Mutational analysis of a nanobody designed against ribonuclease VapC

Target, the bacterial ribonuclease VapC: MTIFVDTGAWYGVADTSDRHHAAASRFYLAEAAPGRFVTSDLVMAEAWTLIASHLGRPAAVRFWETLRDARIPVLPVEATDIEAAWHIAQGFPDQDFSFTDCTSFALMERLGVTEAFAFDRHFLVYRYGANRQRAFRRRPS

Starting nanobody: QLQLVESGGGLVQAGGSMRLSCAASRNIALLVMGWHRQAPGKQRELVAKILWESTSYADSVKGRFTISRDNTKNTVYLQMNSLKVEDTAVYYCAAYGGLGPDNYWGQGTQVTVSS

Structure prediction before any mutation:
């Protein structure tokens, strides 16, 4: 089953000092397989920027090289996803979802990806489907 | 293109020790790396894999083999202790791809355990 990888998960794997590092590294090691992980271009951009800001540009370049070498799919966020993300943001005016979160939710819904490798509570809060009865599964649990 | 080169194999007596090395042509700190082996007439099997401090081992080698890495040298190691004749195989270094059609593989190094 395909798992969408969020910015906090990439950062947790990349930064050995991050509070999520141990959990992120264990999960990635356990679950890494062909076709298992995907991410988005907006998540990649956000992760690269965060890594560069906290760990320096060489670390961010190594992150980029890793995505290339591991051939992890970096899926484009399409115009239709951005439109759906707008409606997600408007439907949750009391939540502090980032632009990237909203595009990730929209992309995951469009592709039928129900699991996220993430640490952000927003992946636990977001609801979709009829009567907002569906939720993503945030991994590791 | 990422390249992997194994070294350190050879002939060893049962009960002995040996260390394999896998040198990578690019940074491997964020890649899942591993060792596989293929004995004569058998399928290639996972031996161990590593990402940072996290490790996983096949049951047949737990307690005897240790995978480790040195990210400053882009090198992964397999320390093999208490070797058995059943450990005789070609050992391959692997880097795991995401959606790629296959892992990256080295050419392999022969380990022969004699009684």
């Amino acid at each position: 089953m395909t798992i969408f990888v969020d910015t906090g998960a990439w950062y947790g794997v990349a930064d050995t000092s991050d509070r999520h590092h141990a959990a992120a590294s264990r999960f990635y090691l356990a679950e890494a397989a062909p076709g298992r992980f995907v991410t988005s271009d907006l998540v990649m951009a956000e992760a690269w920027t965060l890594i560069a800001s906290h760990l320096g540009r060489p670390a961010a370049v190594r992150f980029w090289e890793t995505l290339r070498d591991a051939r992890i799919p970096v899926l484009p966020v399409e115009a239709t996803d951005i439109e759906a993300a707008w409606h997600i943001a408007q439907g949750f005016p009391d939540q502090d979802f980032s632009f990237t979160d909203c595009t990730s939710f929209a992309l995951m819904e469009r592709l039928g990806v129900t699991e996220a490798f993430a640490f952000d509570r927003h992946f636990l809060v977001y609801r979709y489907g009829a009567n907002r009865q569906r939720a993503f599964r945030r991994r590791p649990s | 293109q990422l390249q992997l080169v194994e070294s350190g194999g050879g002939l060893v007596q049962a009960g002995g020790s040996m260390r394999l090395s896998c040198a990578a042509s690019r940074n491997i700190a964020l890649l899942v790396m591993g060792w596989h082996r293929q004995a004569p007439g058998k399928q290639r099997e996972l031996v161990a894999k590593i990402l940072w401090e996290s490790t996983s081992y096949a049951d047949s080698v737990k307690g005897r083999f240790t995978i480790s890495r040195d990210n400053t040298k882009n090198t992964v190691y397999l320390q093999m202790n208490s070797l058995k004749v059943e450990d005789t195989a070609v050992y391959y270094c692997a880097a795991y791809g995401g959606l790629g059609p296959d892992n990256y593989w080295g050419q392999g190094t022969q380990v022969t355990v004699s009684s």

The site on VapC was largely helical. It combined nonpolar residues, including V13, Y28, L29 and F63, with the charged R62, E65 and D69 and with loops around G35 and R71. All structures and effects on binding described here were computed, not measured. Residues are numbered sequentially along each chain, without an antibody numbering scheme.

The starting nanobody served as the initial working design. The first variant carried L30V in CDR1, where the leucine lay against target V13, A14, F63 and T66. It ranked far worse and was dropped. Valine retained only T66, and new contacts elsewhere did not compensate. The shorter side chain probably could not reach the nonpolar patch that leucine had covered.

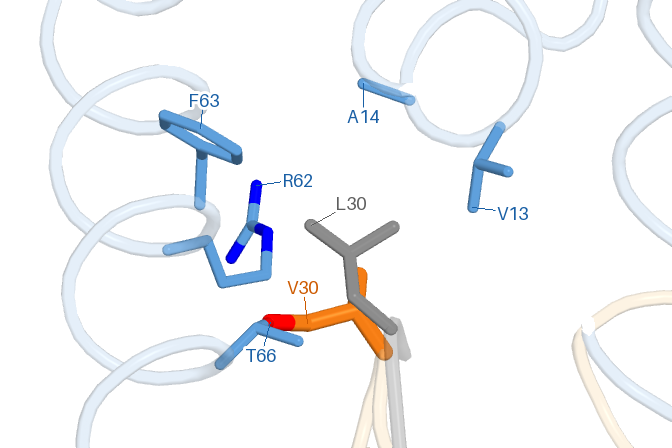
Binder mutation L30V beside target V13, A14, R62, F63 and T66, with the old side chain in gray, the new one in orange and target residues in blue. The close-ups each come from a single predicted structure, whose polar contacts are dashed; some don't hold up in repeat predictions, and the text doesn't count them.

L51R+S54Y+S56I+G98Y altered CDR2 and CDR3. Binder L51 had rested on target S25, Y28 and L29, binder S54 had hydrogen-bonded to the target R26 backbone, and binder S56 had grazed target L29. Binder G98 had formed backbone hydrogen bonds with target G35 and A70. The combination ranked far worse and gave no reliable pose. A charge on a nonpolar surface or crowding at the glycine could have been responsible.

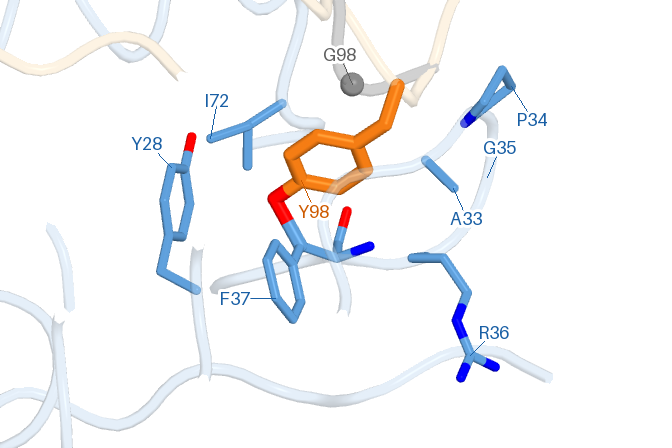
Binder mutation G98Y with target Y28, I72 and the stretch from A33 to F37.

In L31F+L51F+G97A+G100A, binder L31 had contacted target T66, D69 and A70, and binder L51 target S25, Y28 and L29, while both glycines had only brushed the target around P34. This variant ranked better and became the working design. F31 kept the same partners, F51 added target V13, and the alanines remained marginal. The aromatic rings may have covered the helical surfaces more fully, although this comparison could not separate the four mutations.

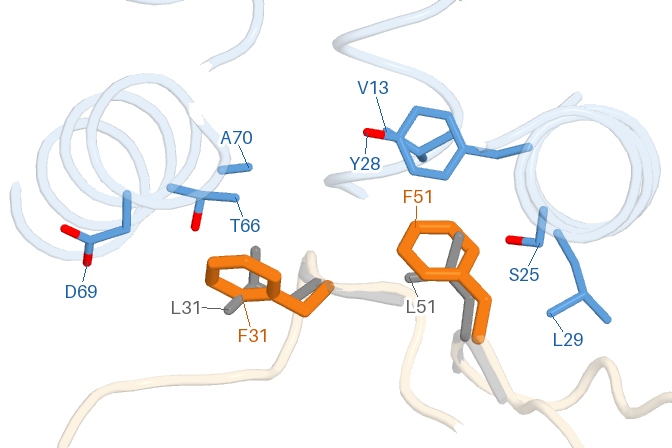
Binder mutations L51F and L31F with target V13, S25, Y28, L29, T66, D69 and A70.

L30W+D102V replaced a leucine now lying against target F63 and T66 and an aspartate whose backbone hydrogen-bonded to target R71. The pair ranked worse. W30 reached further, adding target W10, V13, A14 and R62, but V102 made no stable contact, and the hydrogen bonds from binder W52 to target V13 and from binder G98 to target G35 disappeared. The bulky indole may have disturbed the fit elsewhere, or the loss at position 102 may have outweighed its gains.

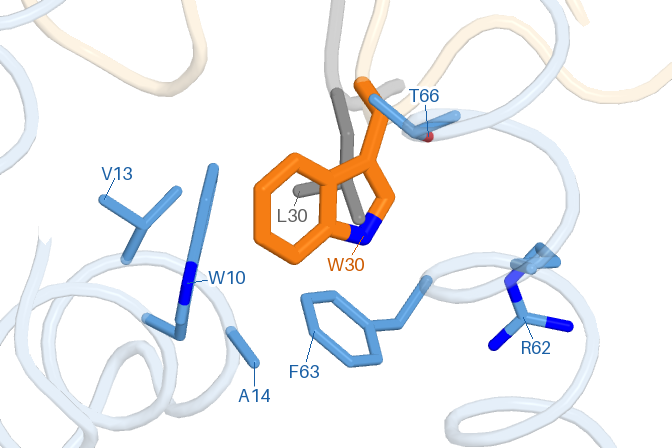
Binder mutation L30W among target W10, V13, A14, R62, F63 and T66.

K49V+W52S changed two CDR2 residues. The lysine had hydrogen-bonded to the backbone of target L29, and the tryptophan to that of target V13 while resting on T16 and H21. The result ranked far worse. V49 still touched target L29 and S52 bonded to target H21, but both bonds to the target backbone were gone. Valine has no side-chain donor and serine covers little surface, so either could have contributed.

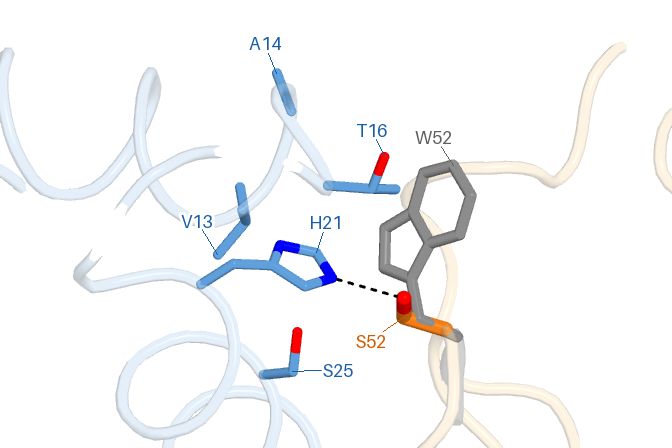
Binder mutation W52S with target V13, A14, T16, H21 and S25.

F31L+V32A+F51M+E53R spanned CDR1 and CDR2. Binder F31 had lain on target T66, D69 and A70, binder V32 and F51 had shared target Y28 and L29, and binder E53 had hydrogen-bonded to target H21. Ranked far worse, this variant could not be placed on the target with confidence. Reduced nonpolar packing and the charge reversal were both plausible causes.

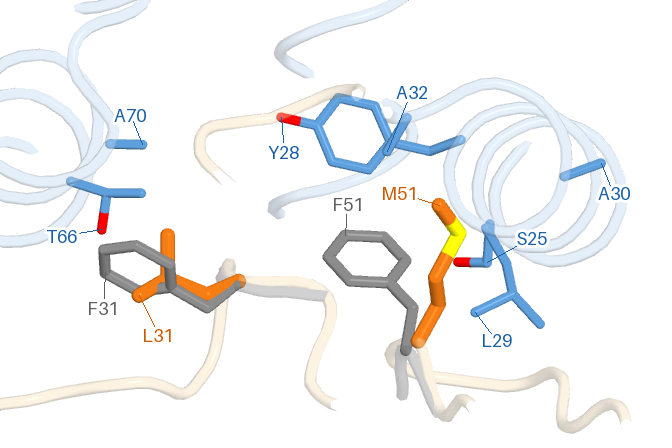
Binder mutations F51M and F31L, overlaid on the working design's pose, near target S25, Y28, L29, T66 and A70.

L99D+N103R lay in CDR3. The leucine had contacted target R71 and P73 and paired its backbone with that of R71, whereas the asparagine had only skimmed target P34 and R71. The variant ranked better, and both mutations were carried forward. D99 kept the backbone pairing and the P73 contact and added a hydrogen bond to the target G35 backbone, while R103 had no steady partner. Binder L30 also gained target W10 and a backbone bond to target Y28, though binder W52 lost its bond to target V13. A polar side chain at 99 may have suited the exposed loop backbone, but neither mutation was tested alone.

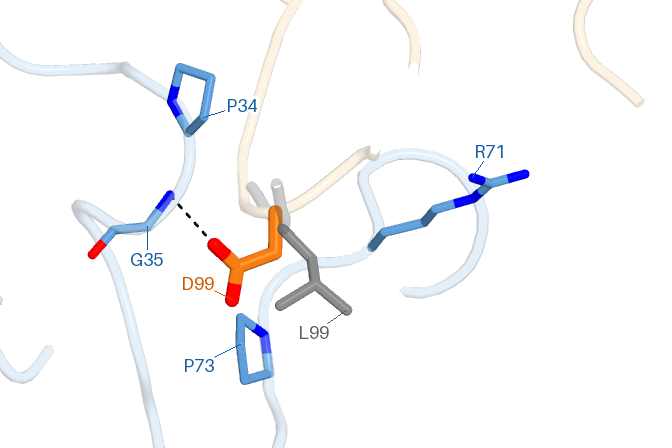
Binder mutation L99D with target P34, G35, R71 and P73.

F51M+A97Y exchanged the ring covering target V13, S25, Y28 and L29 and an alanine that now sat against target A70. It ranked far worse, and no dependable pose emerged. Tyrosine may have been too large for the space at 97, and flexible methionine may have been a poor substitute for a flat ring.

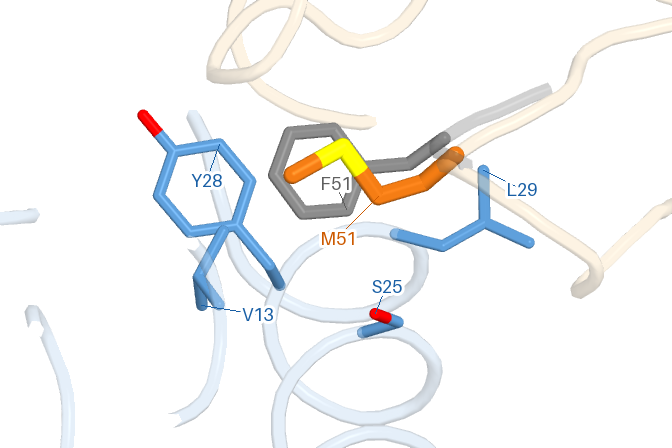
Binder mutation F51M with target V13, S25, Y28 and L29.

A29G removed a CDR1 methyl group that had made only glancing contact with target V13 and T66. The ranking was essentially unchanged, and the working design kept its alanine. Glycine brushed the same residues, suggesting that the methyl group contributed little, although binder D99 lost its contact with target P73.

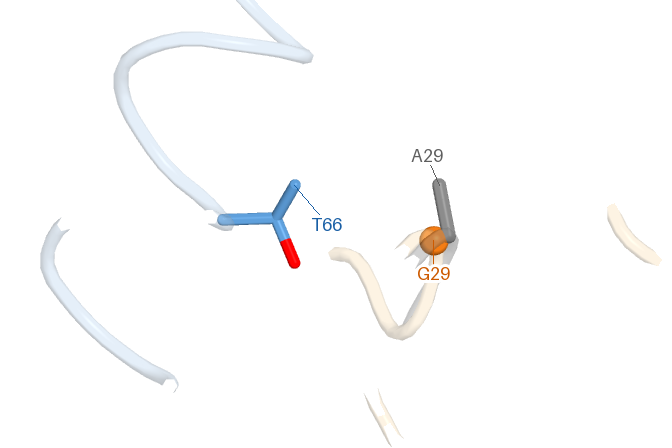
Binder mutation A29G beside target T66.

F31L alone restored the starting residue where phenylalanine rested on target D69 and A70. This reversion ranked worse. Leucine touched both of these and target T66, and binder W52 regained its bond to target V13. However, binder N27 lost a backbone bond to target T66, and binder L30 lost target W10 and Y28. The comparison isolated a benefit of F31, which may have come from holding the neighboring CDR1 residues in position.

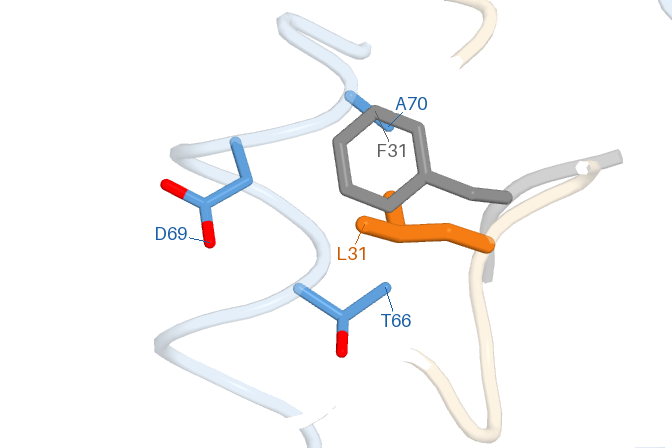
Binder mutation F31L with target T66, D69 and A70.

F31L+F51M+S54D+P101A replaced the rings facing target D69 and A70 and target V13, S25, Y28 and L29, along with the serine bonded to the target R26 backbone and a proline without a stable partner. Together the mutations ranked far worse. M51 no longer reached target V13, D54 bonded to target S25 instead of R26 and left L29, and A101 stayed out of contact. The CDR1 losses seen with F31L alone recurred, and the CDR2 changes probably added to that cost.

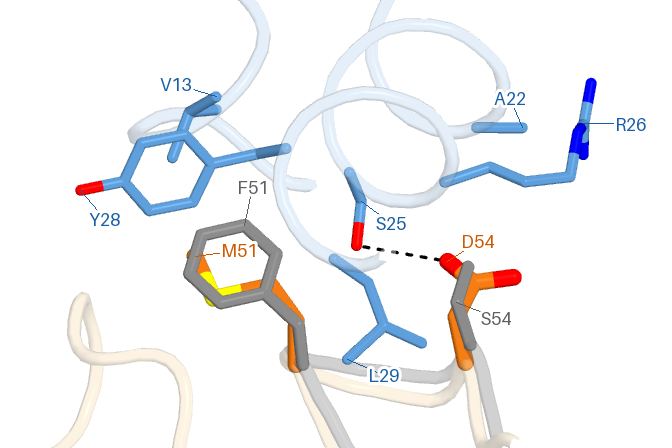
Binder mutations F51M and S54D with target V13, A22, S25, R26, Y28 and L29.

F51Y+G98R added a hydroxyl to the ring lying on target V13, S25, Y28 and L29, and a long side chain to the glycine paired with the target G35 backbone. The variant ranked far worse and had no well-defined pose. As in the variant containing G98Y, a large residue may have blocked the close approach of the backbones, though the hydroxyl could also have been at fault.

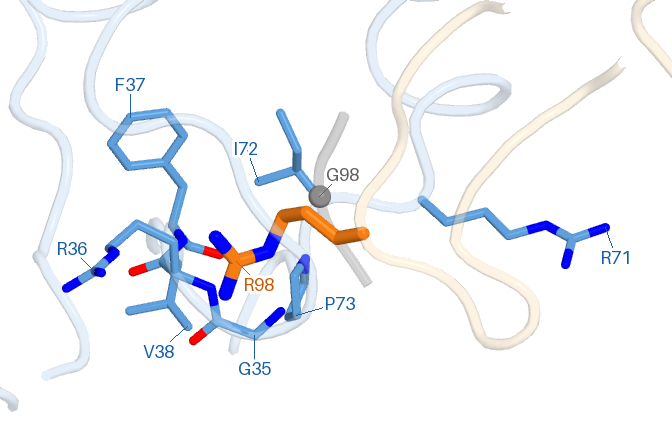
Binder mutation G98R, overlaid on the working design's pose, with target G35 to V38 and R71 to P73.

R26Y+V32T affected a CDR1 arginine that formed salt bridges with target E65 and D69 and a valine set against target Y28 and L29. This pair ranked far worse, and its position on the target was uncertain. Tyrosine cannot form those salt bridges, and threonine would bring a hydroxyl to a nonpolar contact. Either might explain the decline.

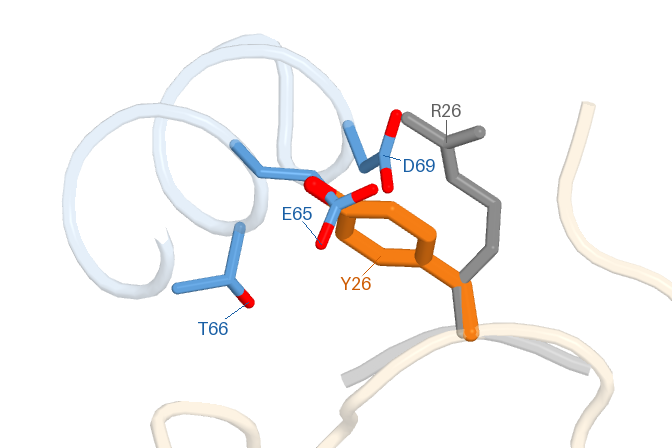
Binder mutation R26Y, superposed on the working design's pose, near target E65, T66 and D69.

In F31L+A97V+A100G+P101E, binder F31 and A97 had both contacted target A70, binder A100 had grazed target A70 and R71, and binder P101 had lacked a steady partner. The set ranked worse. V97 contacted target R71 instead of A70, while G100 and E101 barely reached the target loops. L31 lay on target T66 and A70, and the same CDR1 contacts were lost as with F31L alone, so that mutation may have accounted for much of the result.

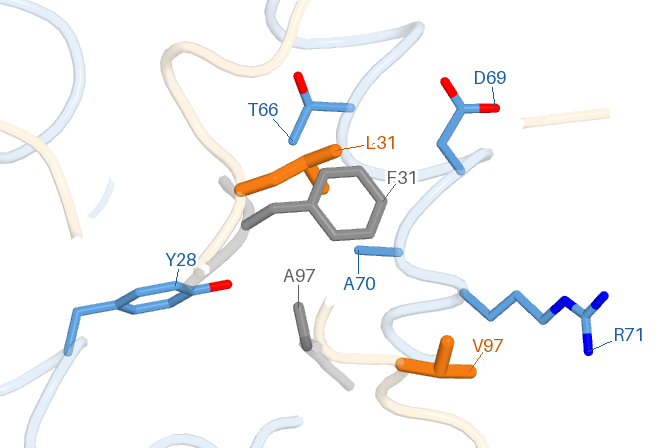
Binder mutations F31L and A97V with target Y28, T66, D69, A70 and R71.

Y96W changed a CDR3 tyrosine that had made no lasting contact with the target. It ranked better and was adopted into the working design. W96 hydrogen-bonded to the backbone of target A32, and binder A97 switched from target A70 to Y28, while binder N27 lost its bond to target T66. The indole NH probably reached a backbone carbonyl that the tyrosine hydroxyl had been poorly placed to engage.

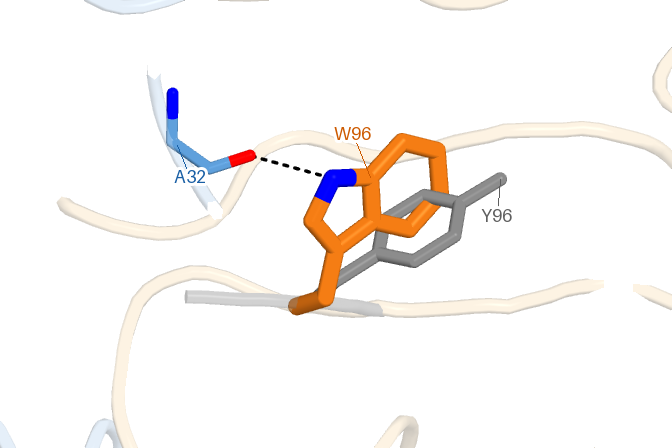
Binder mutation Y96W beside target A32.

K49P+F51G+S54R+G98R replaced the ring over target V13, S25, Y28 and L29, together with binder K49, S54 and G98, which bonded to the backbones of target L29, R26 and A70, respectively. The variant ranked far worse, with no trustworthy pose to inspect. Lost packing, a lost hydrogen-bond donor and crowding by the arginines were all possible reasons.

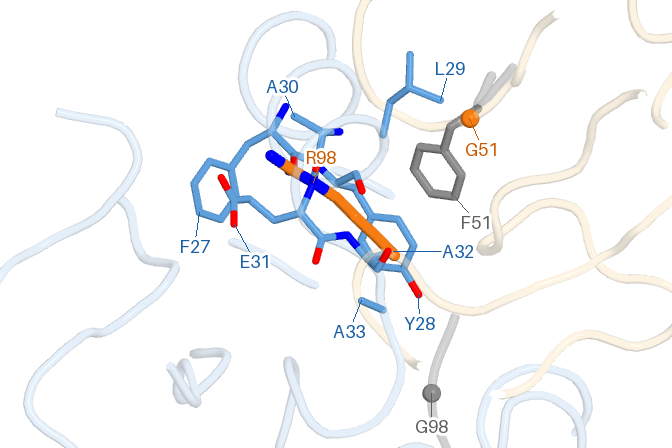
Binder mutations G98R and F51G, overlaid on the working design's pose, with target F27 to A33.

In A29Q+L30N+S54L+S56M, binder L30 had nestled against target W10, F63, T66 and L67, and binder S54 had bonded to the target R26 backbone. Binder A29 and S56 had lightly touched target T66 and L29, respectively. The combination ranked far worse, and the pose shifted. N30 left the nonpolar patch for target E65, T66 and D69, L54 lacked the serine's bond, and binder R26 lost its salt bridge to target E65. Q29 remained marginal, while M56 contacted target L29 and A30. The polar amide at 30 probably suited the patch poorly, although its effect was not isolated.

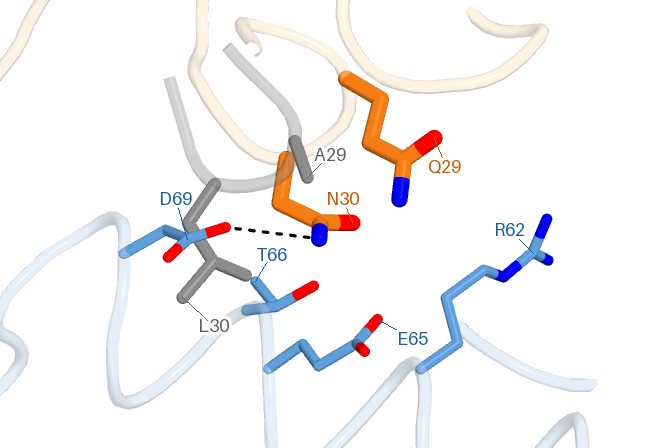
Binder mutations L30N and A29Q with target R62, E65, T66 and D69, the earlier binder overlaid on the new pose.

A97T+A100G changed alanines that lay against target Y28 and R71, respectively. The variant ranked worse. T97 hydrogen-bonded to target Y28 and touched A70, but G100 kept only slight contact, and the bonds from binder W96 to target A32 and from binder G98 to target A70 were lost. A branched residue at 97 or added flexibility at 100 may have unsettled CDR3.

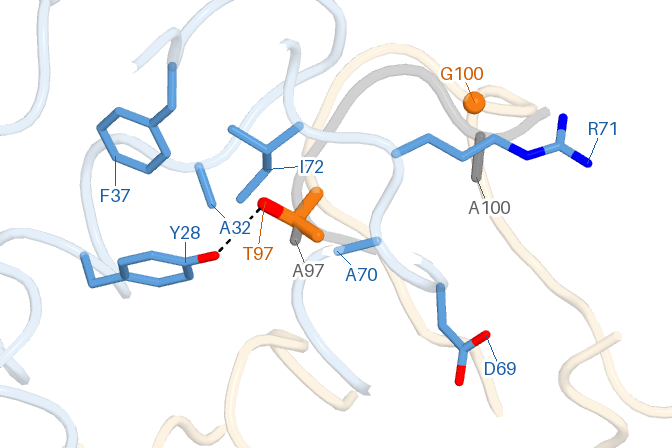
Binder mutations A97T and A100G with target Y28, A32, F37 and D69 to I72.

The best design overall carried L31F+L51F+Y96W+G97A+L99D+G100A+N103R. It ranked far better than the starting nanobody, and its interface was predicted with confidence.

Final design: QLQLVESGGGLVQAGGSMRLSCAASRNIALFVMGWHRQAPGKQRELVAKIFWESTSYADSVKGRFTISRDNTKNTVYLQMNSLKVEDTAVYYCAAWAGDAPDRYWGQGTQVTVSS

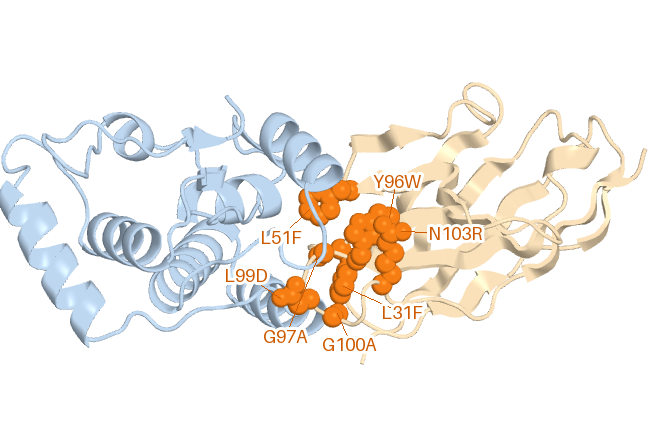
The whole final complex, with the target in pale blue, the binder in pale orange and side chains that differ from the start as orange spheres.

Against this target, the predictions favored nonpolar packing on the helices combined with hydrogen bonds to exposed backbone. In CDR1 of the binder, this meant leucine at 30 against target W10, F63 and L67, phenylalanine at 31 over target D69 and A70, valine at 32 on target Y28 and L29, and arginine at 26 opposite target E65 and D69. In CDR2, the favored designs had aromatic F51 and W52, with K49, E53 and S54 supplying hydrogen bonds. In CDR3, they had tryptophan at 96 and aspartate at 99 bonding to the target backbone at A32 and G35, with small residues at 97, 98 and 100. Single mutations supported the preferences at binder positions 30, 31 and 96, whereas the rest depended on contacts and combined changes.

The predictions disfavored variants that made binder residue 30 shorter, polar or much larger, put bulk at 97 or 98, replaced either phenylalanine, or removed the salt bridges and CDR2 hydrogen bonds. New contacts at one position did not ensure better predicted binding when established ones were lost elsewhere.